# Building a minibinder around a tryptophan of RecX

A tryptophan on a loop is the landmark of this site on Pseudidiomarina regulatory protein RecX. Beside it, a helix presents leucines and a glycine, flanked by glutamates and arginines.

Target sequence: MVAEEATSEELRVQAEESLLRLLGRREHSQFELRQKLRQRGFPNDIIQALLVKAETNGWQSDERYTEIWLRQQLATGNGPLKIKAKAASKGIGSELLDHALMQAEPDWVAIGFEQLCKRFGAAPAAQKSEREKRMRYLQGRGFNFDHVKQILAQQNASDDAHSY

Starting minibinder: SREERRERLGRALIMARIELERQTGAFLRSGGRPRDPEAALRRIEESEERVDALYRALDEELAR

Structure prediction before any mutation:
């Protein structure tokens, strides 16, 4: 069975309907929309015109996408290095991410401390090998060396306070 | 027309979803302590219901 080729106007209508359905489900970046619409077979020129229209009409915003995405990353307990690496794969530009980070002003030590305690409990590491394991865990979540040191120091300070 | 109804419902759903996300983002940024938390939560619930209603209306329109 052979389907007939759609005209340019029919393709534009179909692409817009596809985009509206995607955006109805959740916010998307332009990067993600381009990928999904190309995967659905729409020509690049139609996709590009449609992305401009969507941004102009307020249907789509990379800024909104970045803010929502960052909030989810922070709630997951990811550190700044992991967030920056993941943002690149999502097509989020560094300037836009930096702006979102400045608005959120995350407390990296508090975020990392919560994750550390959730994973290992509140008690400080009893042995050097345990402390090294915890450092590797925090580094794997994307916290830099200075934050890791502060997070572990906070856990020790909490335990010292309870010692008396 | 069907296409016009689909487009209208699609746009309405997008805008309702955006408003819901704005409200929830603002609530979370306040740490769950806006000026009037019960009113804020009620507005969020109302926005969730509107999104759900528009989602169902669009699903019904697409099934025709």
């Amino acid at each position: 069975m052979v389907a007939e080729e759609a005209t340019s106007e029919e393709l534009r209508v179909q692409a817009e309907e596809s985009l509206l359905r995607l955006l109805g489900r959740r916010e998307h970046s332009q990067f993600e929309l381009r990928q999904k619409l190309r995967q659905r077979g729409f020509p690049n020129d139609i996709i590009q015109a449609l992305l401009v229209k969507a941004e102009t009409n307020g249907w789509q915003s990379d800024e909104r996408y970045t803010e929502i995405w960052l909030r989810q990353q922070l709630a997951t307990g990811n550190g700044p290095l992991k967030i920056k690496a993941k943002a690149a794969s999502k097509g989020i530009g560094s300037e836009l991410l930096d702006h979102a980070l400045m608005q959120a002003e995350p407390d990296w030590v508090a975020i990392g401390f919560e994750q550390l305690c959730k994973r290992f409990g509140a008690a400080p590491a009893a042995q050097k090998s345990e402390r090294e394991k915890r450092m590797r865990y925090l580094q794997g979540r994307g916290f830099n060396f200075d934050h890791v040191k502060q997070i572990l120091a906070q856990q020790n300070a909490s335990d010292d306070a309870h010692s008396y | 027309s069907r296409e016009e109804r689909r487009e209208r419902l699609g746009r309405a759903l997008i805008m309702a979803r955006i408003e819901l996300e704005r409200q929830t983002g603002a609530f979370l940024r306040s740490g769950g302590r806006p000026r009037d938390p019960e009113a804020a939560l009620r507005r969020i619930e109302e926005s969730e219901e509107r999104v759900d209603a528009l989602y169902r209306a669009l699903d019904e329109e697409l099934a025709r």

All structures and binding effects described here were computed, and none was measured.

The binder laid its first helix across that tryptophan, W59, with support from its second. Each variant was built on the best design so far, the parent. Substitutions always refer to the binder and, unless noted, lay in its first helix.

## 1. L13I, I14M, R17I

Introduced into this binder, L13I, I14M and R17I were a large setback for predicted binding. In the parent, L13 lay against target G24, and I14 against L20, L23 and W59. Binder R17 hydrogen-bonded to the target's L23 backbone, leaned on R26 and paired with E27. Isoleucine cannot make those polar bonds, but the variant could not be placed reliably, leaving the cause open.

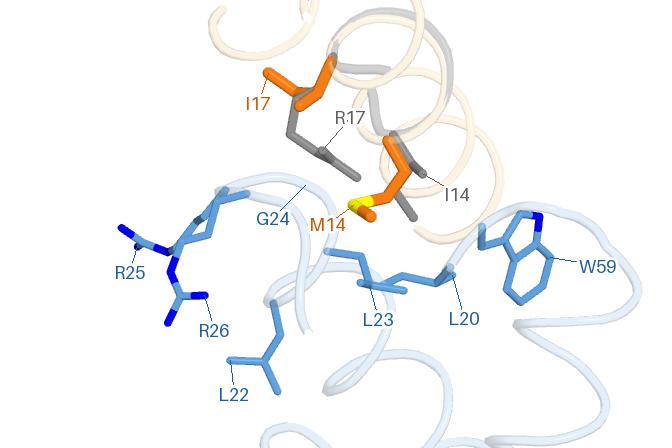
R17I and I14M near target L20, L23 and W59, overlaid on the parent's pose, with old side chains gray, new ones orange and target residues blue. Dashes in these pictures mark polar contacts in a single prediction; the text follows the consensus of the predictions, so the two can differ.

## 2. L13F, Y55F

L13F with Y55F, in the second helix, raised a flag for a large predicted affinity loss. No dependable pose emerged. Phenylalanine lacks the hydroxyl with which Y55 probably hydrogen-bonded to target R25, and a ring at position 13 may have crowded target G24.

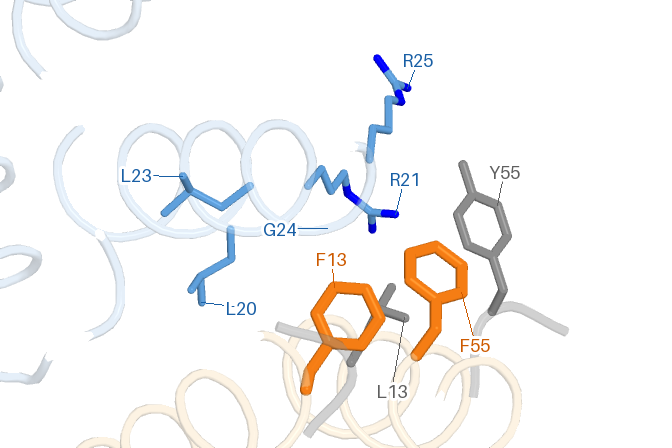
Y55F and L13F near target R21, G24 and R25.

## 3. E7R, L13H, R17Y

With E7R, L13H and R17Y, the binder was expected to bind much less tightly. E7R removed a negative charge near target E16, but the other substitutions replaced the leucine against G24 and the arginine paired with E27. The placement was too uncertain to separate their effects.

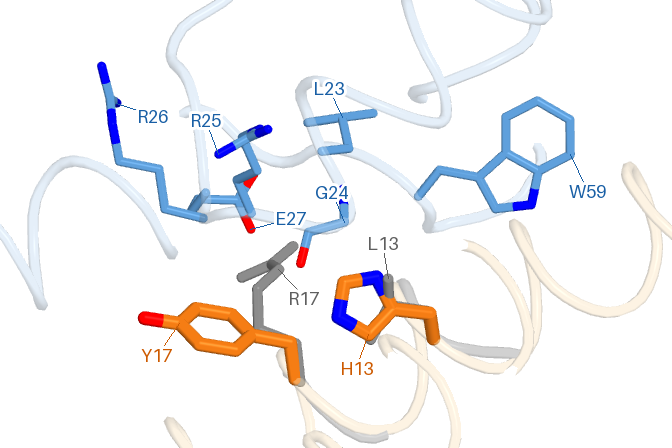
R17Y and L13H near target G24, R26 and E27, overlaid on the parent's pose.

## 4. R11F, I14W

R11F with I14W was computed to be strongly unfavorable, and the binder found no clear position. Both original side chains had touched target W59. Tryptophan was plausibly too bulky for the space I14 occupied among L20, L23 and W59.

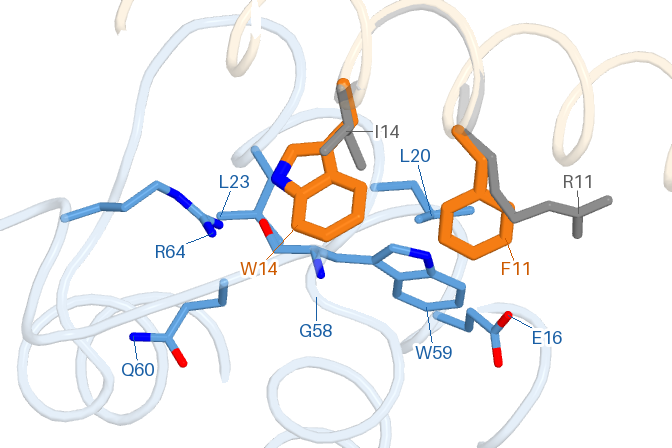
I14W and R11F near target L20, L23 and W59, overlaid on the parent's pose.

## 5. I18L, G25T, R29H

I18L, G25T and R29H set predicted binding far back. Binder I18 had rested on target W59 and R64, G25 had grazed R71, and R29 had held a like charge near R71. Easing that repulsion sounded helpful, but the old contacts did not explain the unresolved pose.

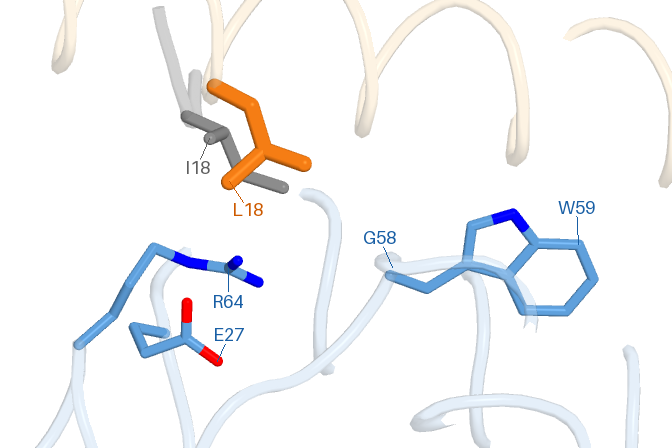
I18L near target W59 and R64.

## 6. R11F, R17Q, R29Q

The prediction for R11F, R17Q and R29Q flagged a steep affinity loss, without a trustworthy pose. The arginines had sat by target W59, E27 and R71, respectively. Glutamine can hydrogen-bond but cannot replace the salt bridge to E27, one possible cause.

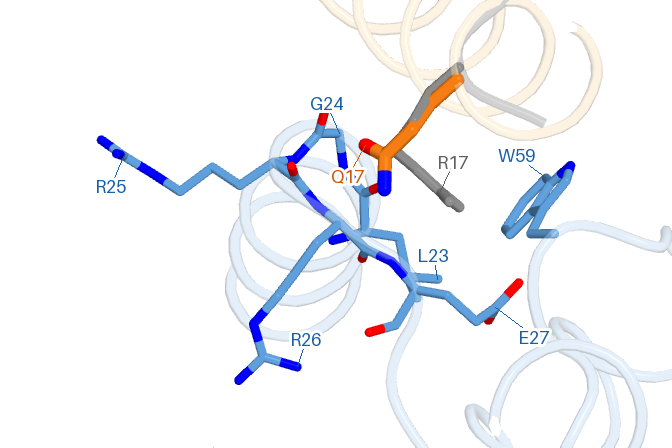
R17Q near target L23, R26 and E27, overlaid on the parent's pose.

## 7. E7Y, R11F, M15T

With E7Y, R11F and M15T, much weaker binding was expected. Y7 traded the repulsion from target E16 for contact with W59, which F11 also touched. However, T15 lost methionine's glancing contact with that tryptophan, and binder I18 left it too. The new rings may have disturbed the packing around W59.

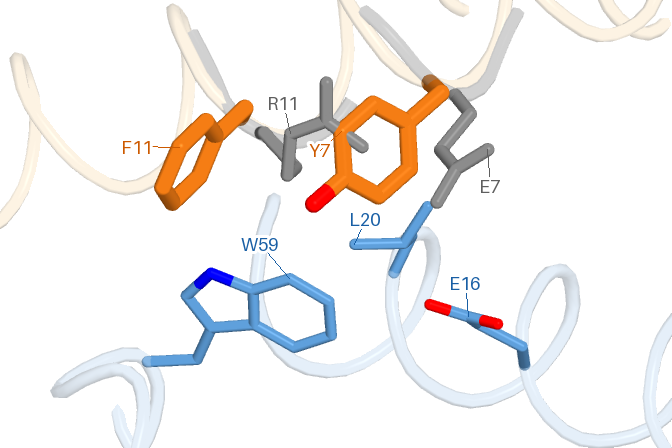
E7Y and R11F near target E16, L20 and W59.

## 8. R11D, E21L, G25V

R11D, E21L and G25V were predicted to be highly unfavorable, and the docking became uncertain. Binder E21 had lain against target I68, close to the like charge of E27, so leucine looked reasonable. Aspartate, though, offered little to cover W59, and valine added bulk near R71.

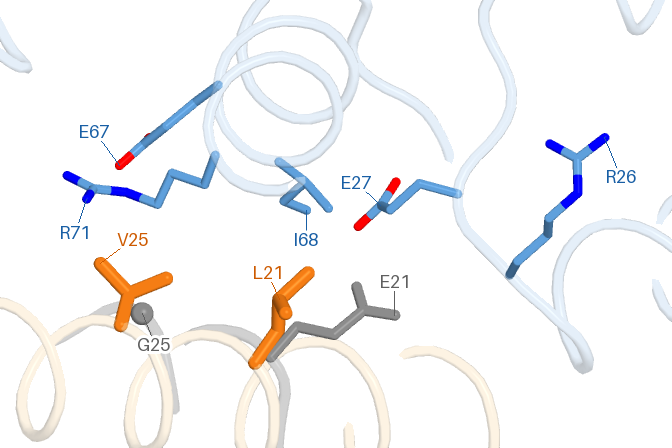
E21L and G25V near target E27, I68 and R71.

## 9. L13G, I14V

L13G and I14V were a major setback for modelled binding. V14 kept target L20, L23 and W59, whereas G13 no longer held G24. Binder Y55 gained contact with G24 but lost its hydrogen bond to R25, while binder R11 paired with E16. Glycine was the likelier culprit, since it removes packing and destabilizes helices.

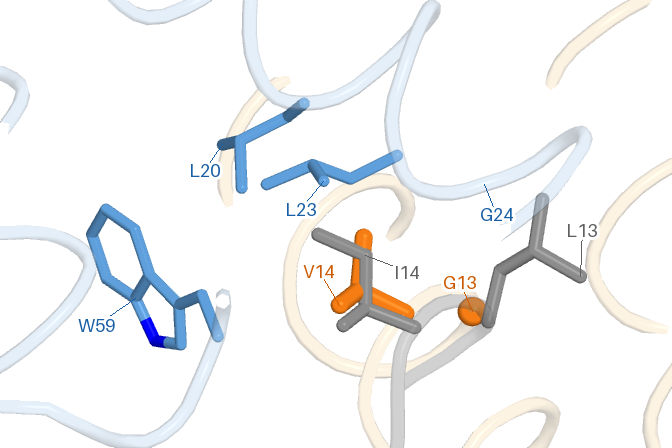
I14V and L13G near target L20, L23, G24 and W59.

## 10. E3D, R17Y

E3D with R17Y was flagged for a sharp drop in predicted affinity and gave no credible pose. Binder E3 had only brushed target E17, so suspicion fell on losing the arginine's bonds to the L23 backbone and E27.

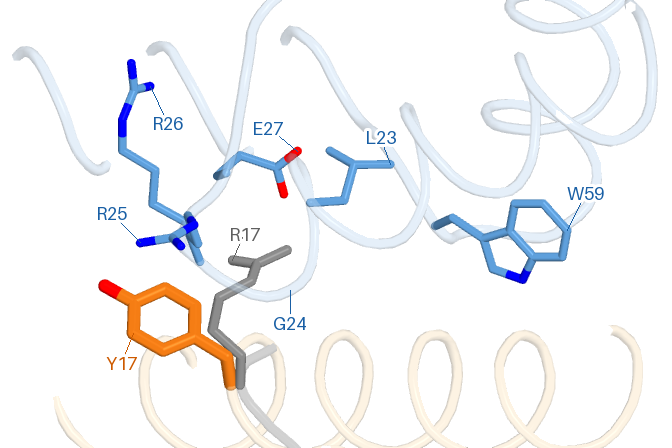
R17Y near target L23, R26 and E27, overlaid on the parent's pose.

## 11. E7R, L28Y

With E7R and L28Y, the binder was expected to bind more tightly, and this variant became the parent. Where E7 had faced the like charge of target E16, R7 lay along E16, E17 and L20 and formed a salt bridge with E17. Y28 kept leucine's contact with target R71, and binder R29 no longer approached that arginine. Better charge matching at either end may have helped.

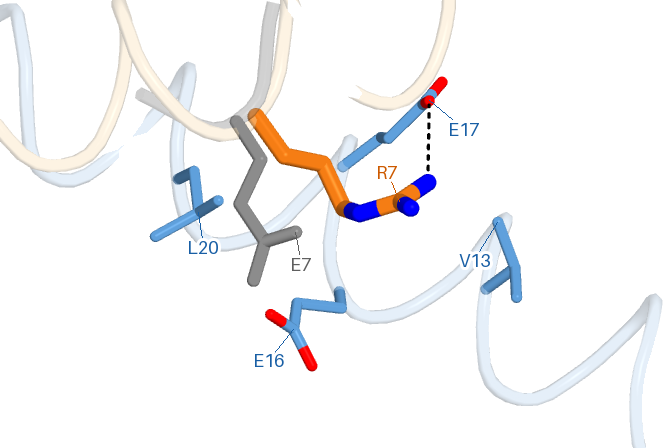
E7R near target E16, E17 and L20.

## 12. R11F, I18Y

Against the new parent, R11F with I18Y was computed to be very unfavorable, with no settled pose. Binder R11 had covered target L20 and W59, and I18 had touched W59 and R64. Rings on both sides of the tryptophan may not have fitted.

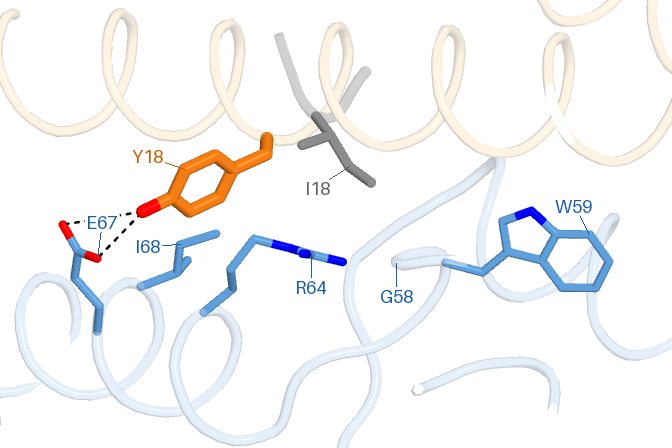
I18Y near target W59, R64 and I68.

## 13. R7Q, Y28E

R7Q and Y28E were roughly neutral for predicted binding, so the parent stayed. Q7 kept only target L20, giving up the salt bridge with E17, while E28 replaced tyrosine's packing on R71 with a salt bridge. The changes may have offset each other, or neither mattered much.

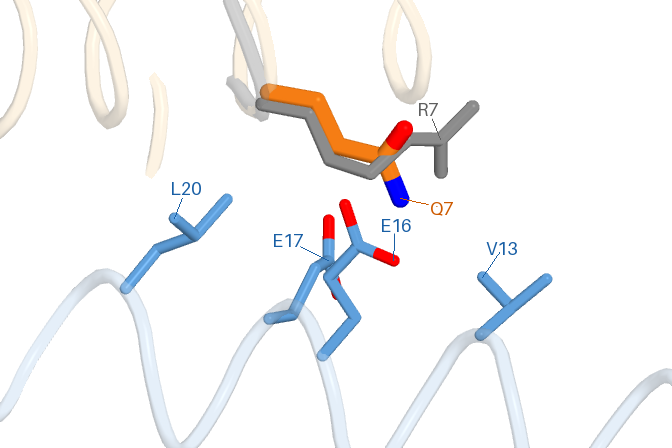
R7Q near target E16, E17 and L20.

## 14. R7K, I18E, G25F

R7K, I18E and G25F drew a flag for a severe predicted affinity loss, and the pose was unreliable. Lysine preserved the charge that had paired with target E17. More suspect were a carboxylate where isoleucine had met W59 and a large ring replacing glycine near R71.

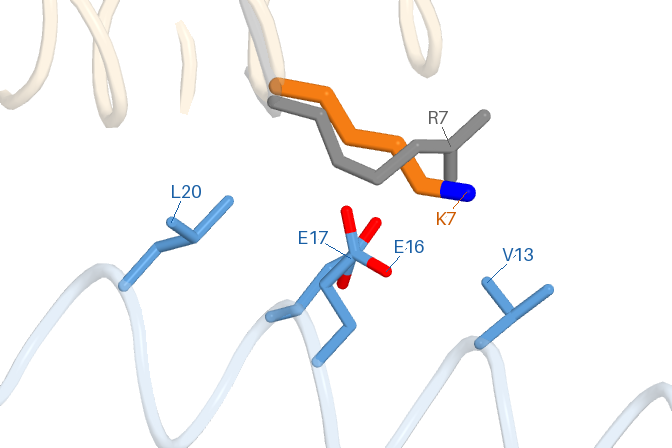
R7K near target E16, E17 and L20, overlaid on the parent's pose.

## 15. E3D, I18V

With E3D and I18V, the binder was expected to bind about as tightly, and neither was retained. D3 put a like charge near target E17. V18 kept R64 but lost W59, which binder M15 now touched, perhaps in compensation.

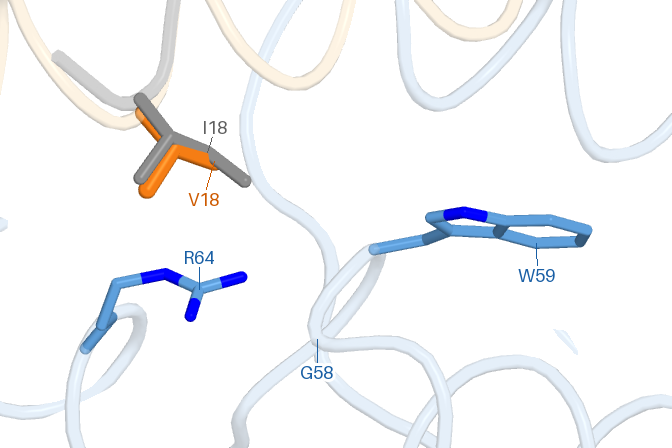
I18V near target W59 and R64.

## 16. E3D, L62V

E3D with L62V, at the end of the second helix, had essentially no predicted effect, leaving the parent unchanged. D3 again approached target E17, and V62 lost leucine's faint contact with R21. Both positions seemed peripheral.

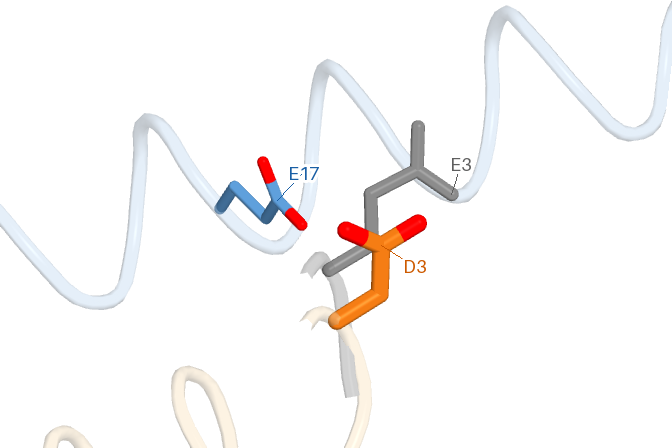
E3D near target E17.

## 17. E3Q, R11I, I14V

Introduced together, E3Q, R11I and I14V improved predicted binding and were kept. Q3 shed the negative charge near target E17 and rested on V13. I11 retained L20 and W59, and V14 retained L20, L23 and W59. Binder R7 left E17 and L20 to pair with E16, also nearing the like charge of K53. Compact hydrophobic side chains probably suited the patch, though no substitution was isolated.

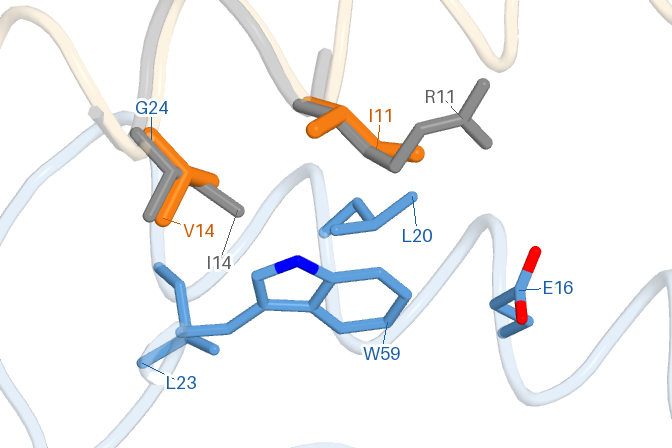
I14V and R11I near target L20, L23 and W59.

## What the target wants

The last variant was the best overall. Carrying E3Q, E7R, R11I, I14V and L28Y, it had a confidently modelled interface and far better predicted binding than the start.

Final sequence: SRQERRRRLGIALVMARIELERQTGAFYRSGGRPRDPEAALRRIEESEERVDALYRALDEELAR

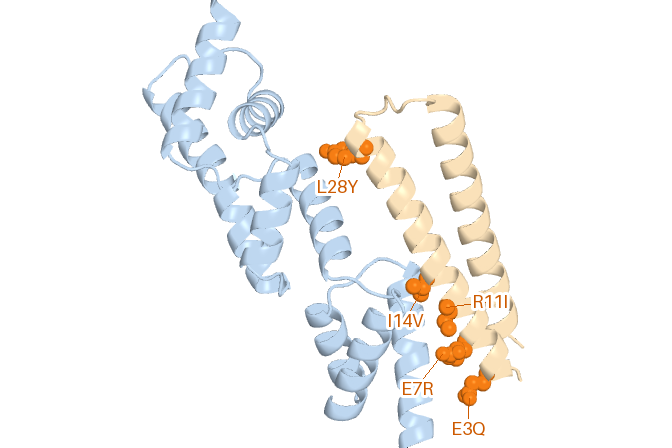
The final complex, target pale blue and binder pale orange, with side chains that differ from the start as orange spheres.

The predictions favored compact aliphatic side chains at binder positions 11, 14 and 18, around target L20, L23 and W59. They also favored keeping L13 against G24 and R17 bonded to the L23 backbone and E27. Every variant replacing either fared far worse, although always alongside other substitutions.

At the edges, the best model paired binder R6 with target E17 and R7 with E16, though glutamine at 7 was tolerated alongside E28. Tyrosine or glutamate at 28 suited target R71, and binder Y55 hydrogen-bonded to the G24 backbone. Positions 3 and 62 looked forgiving.

With the same caution about combined substitutions, the predictions argued against aromatic rings at 11, 14 or 18, acids at 11 or 18, and anything larger in place of G25.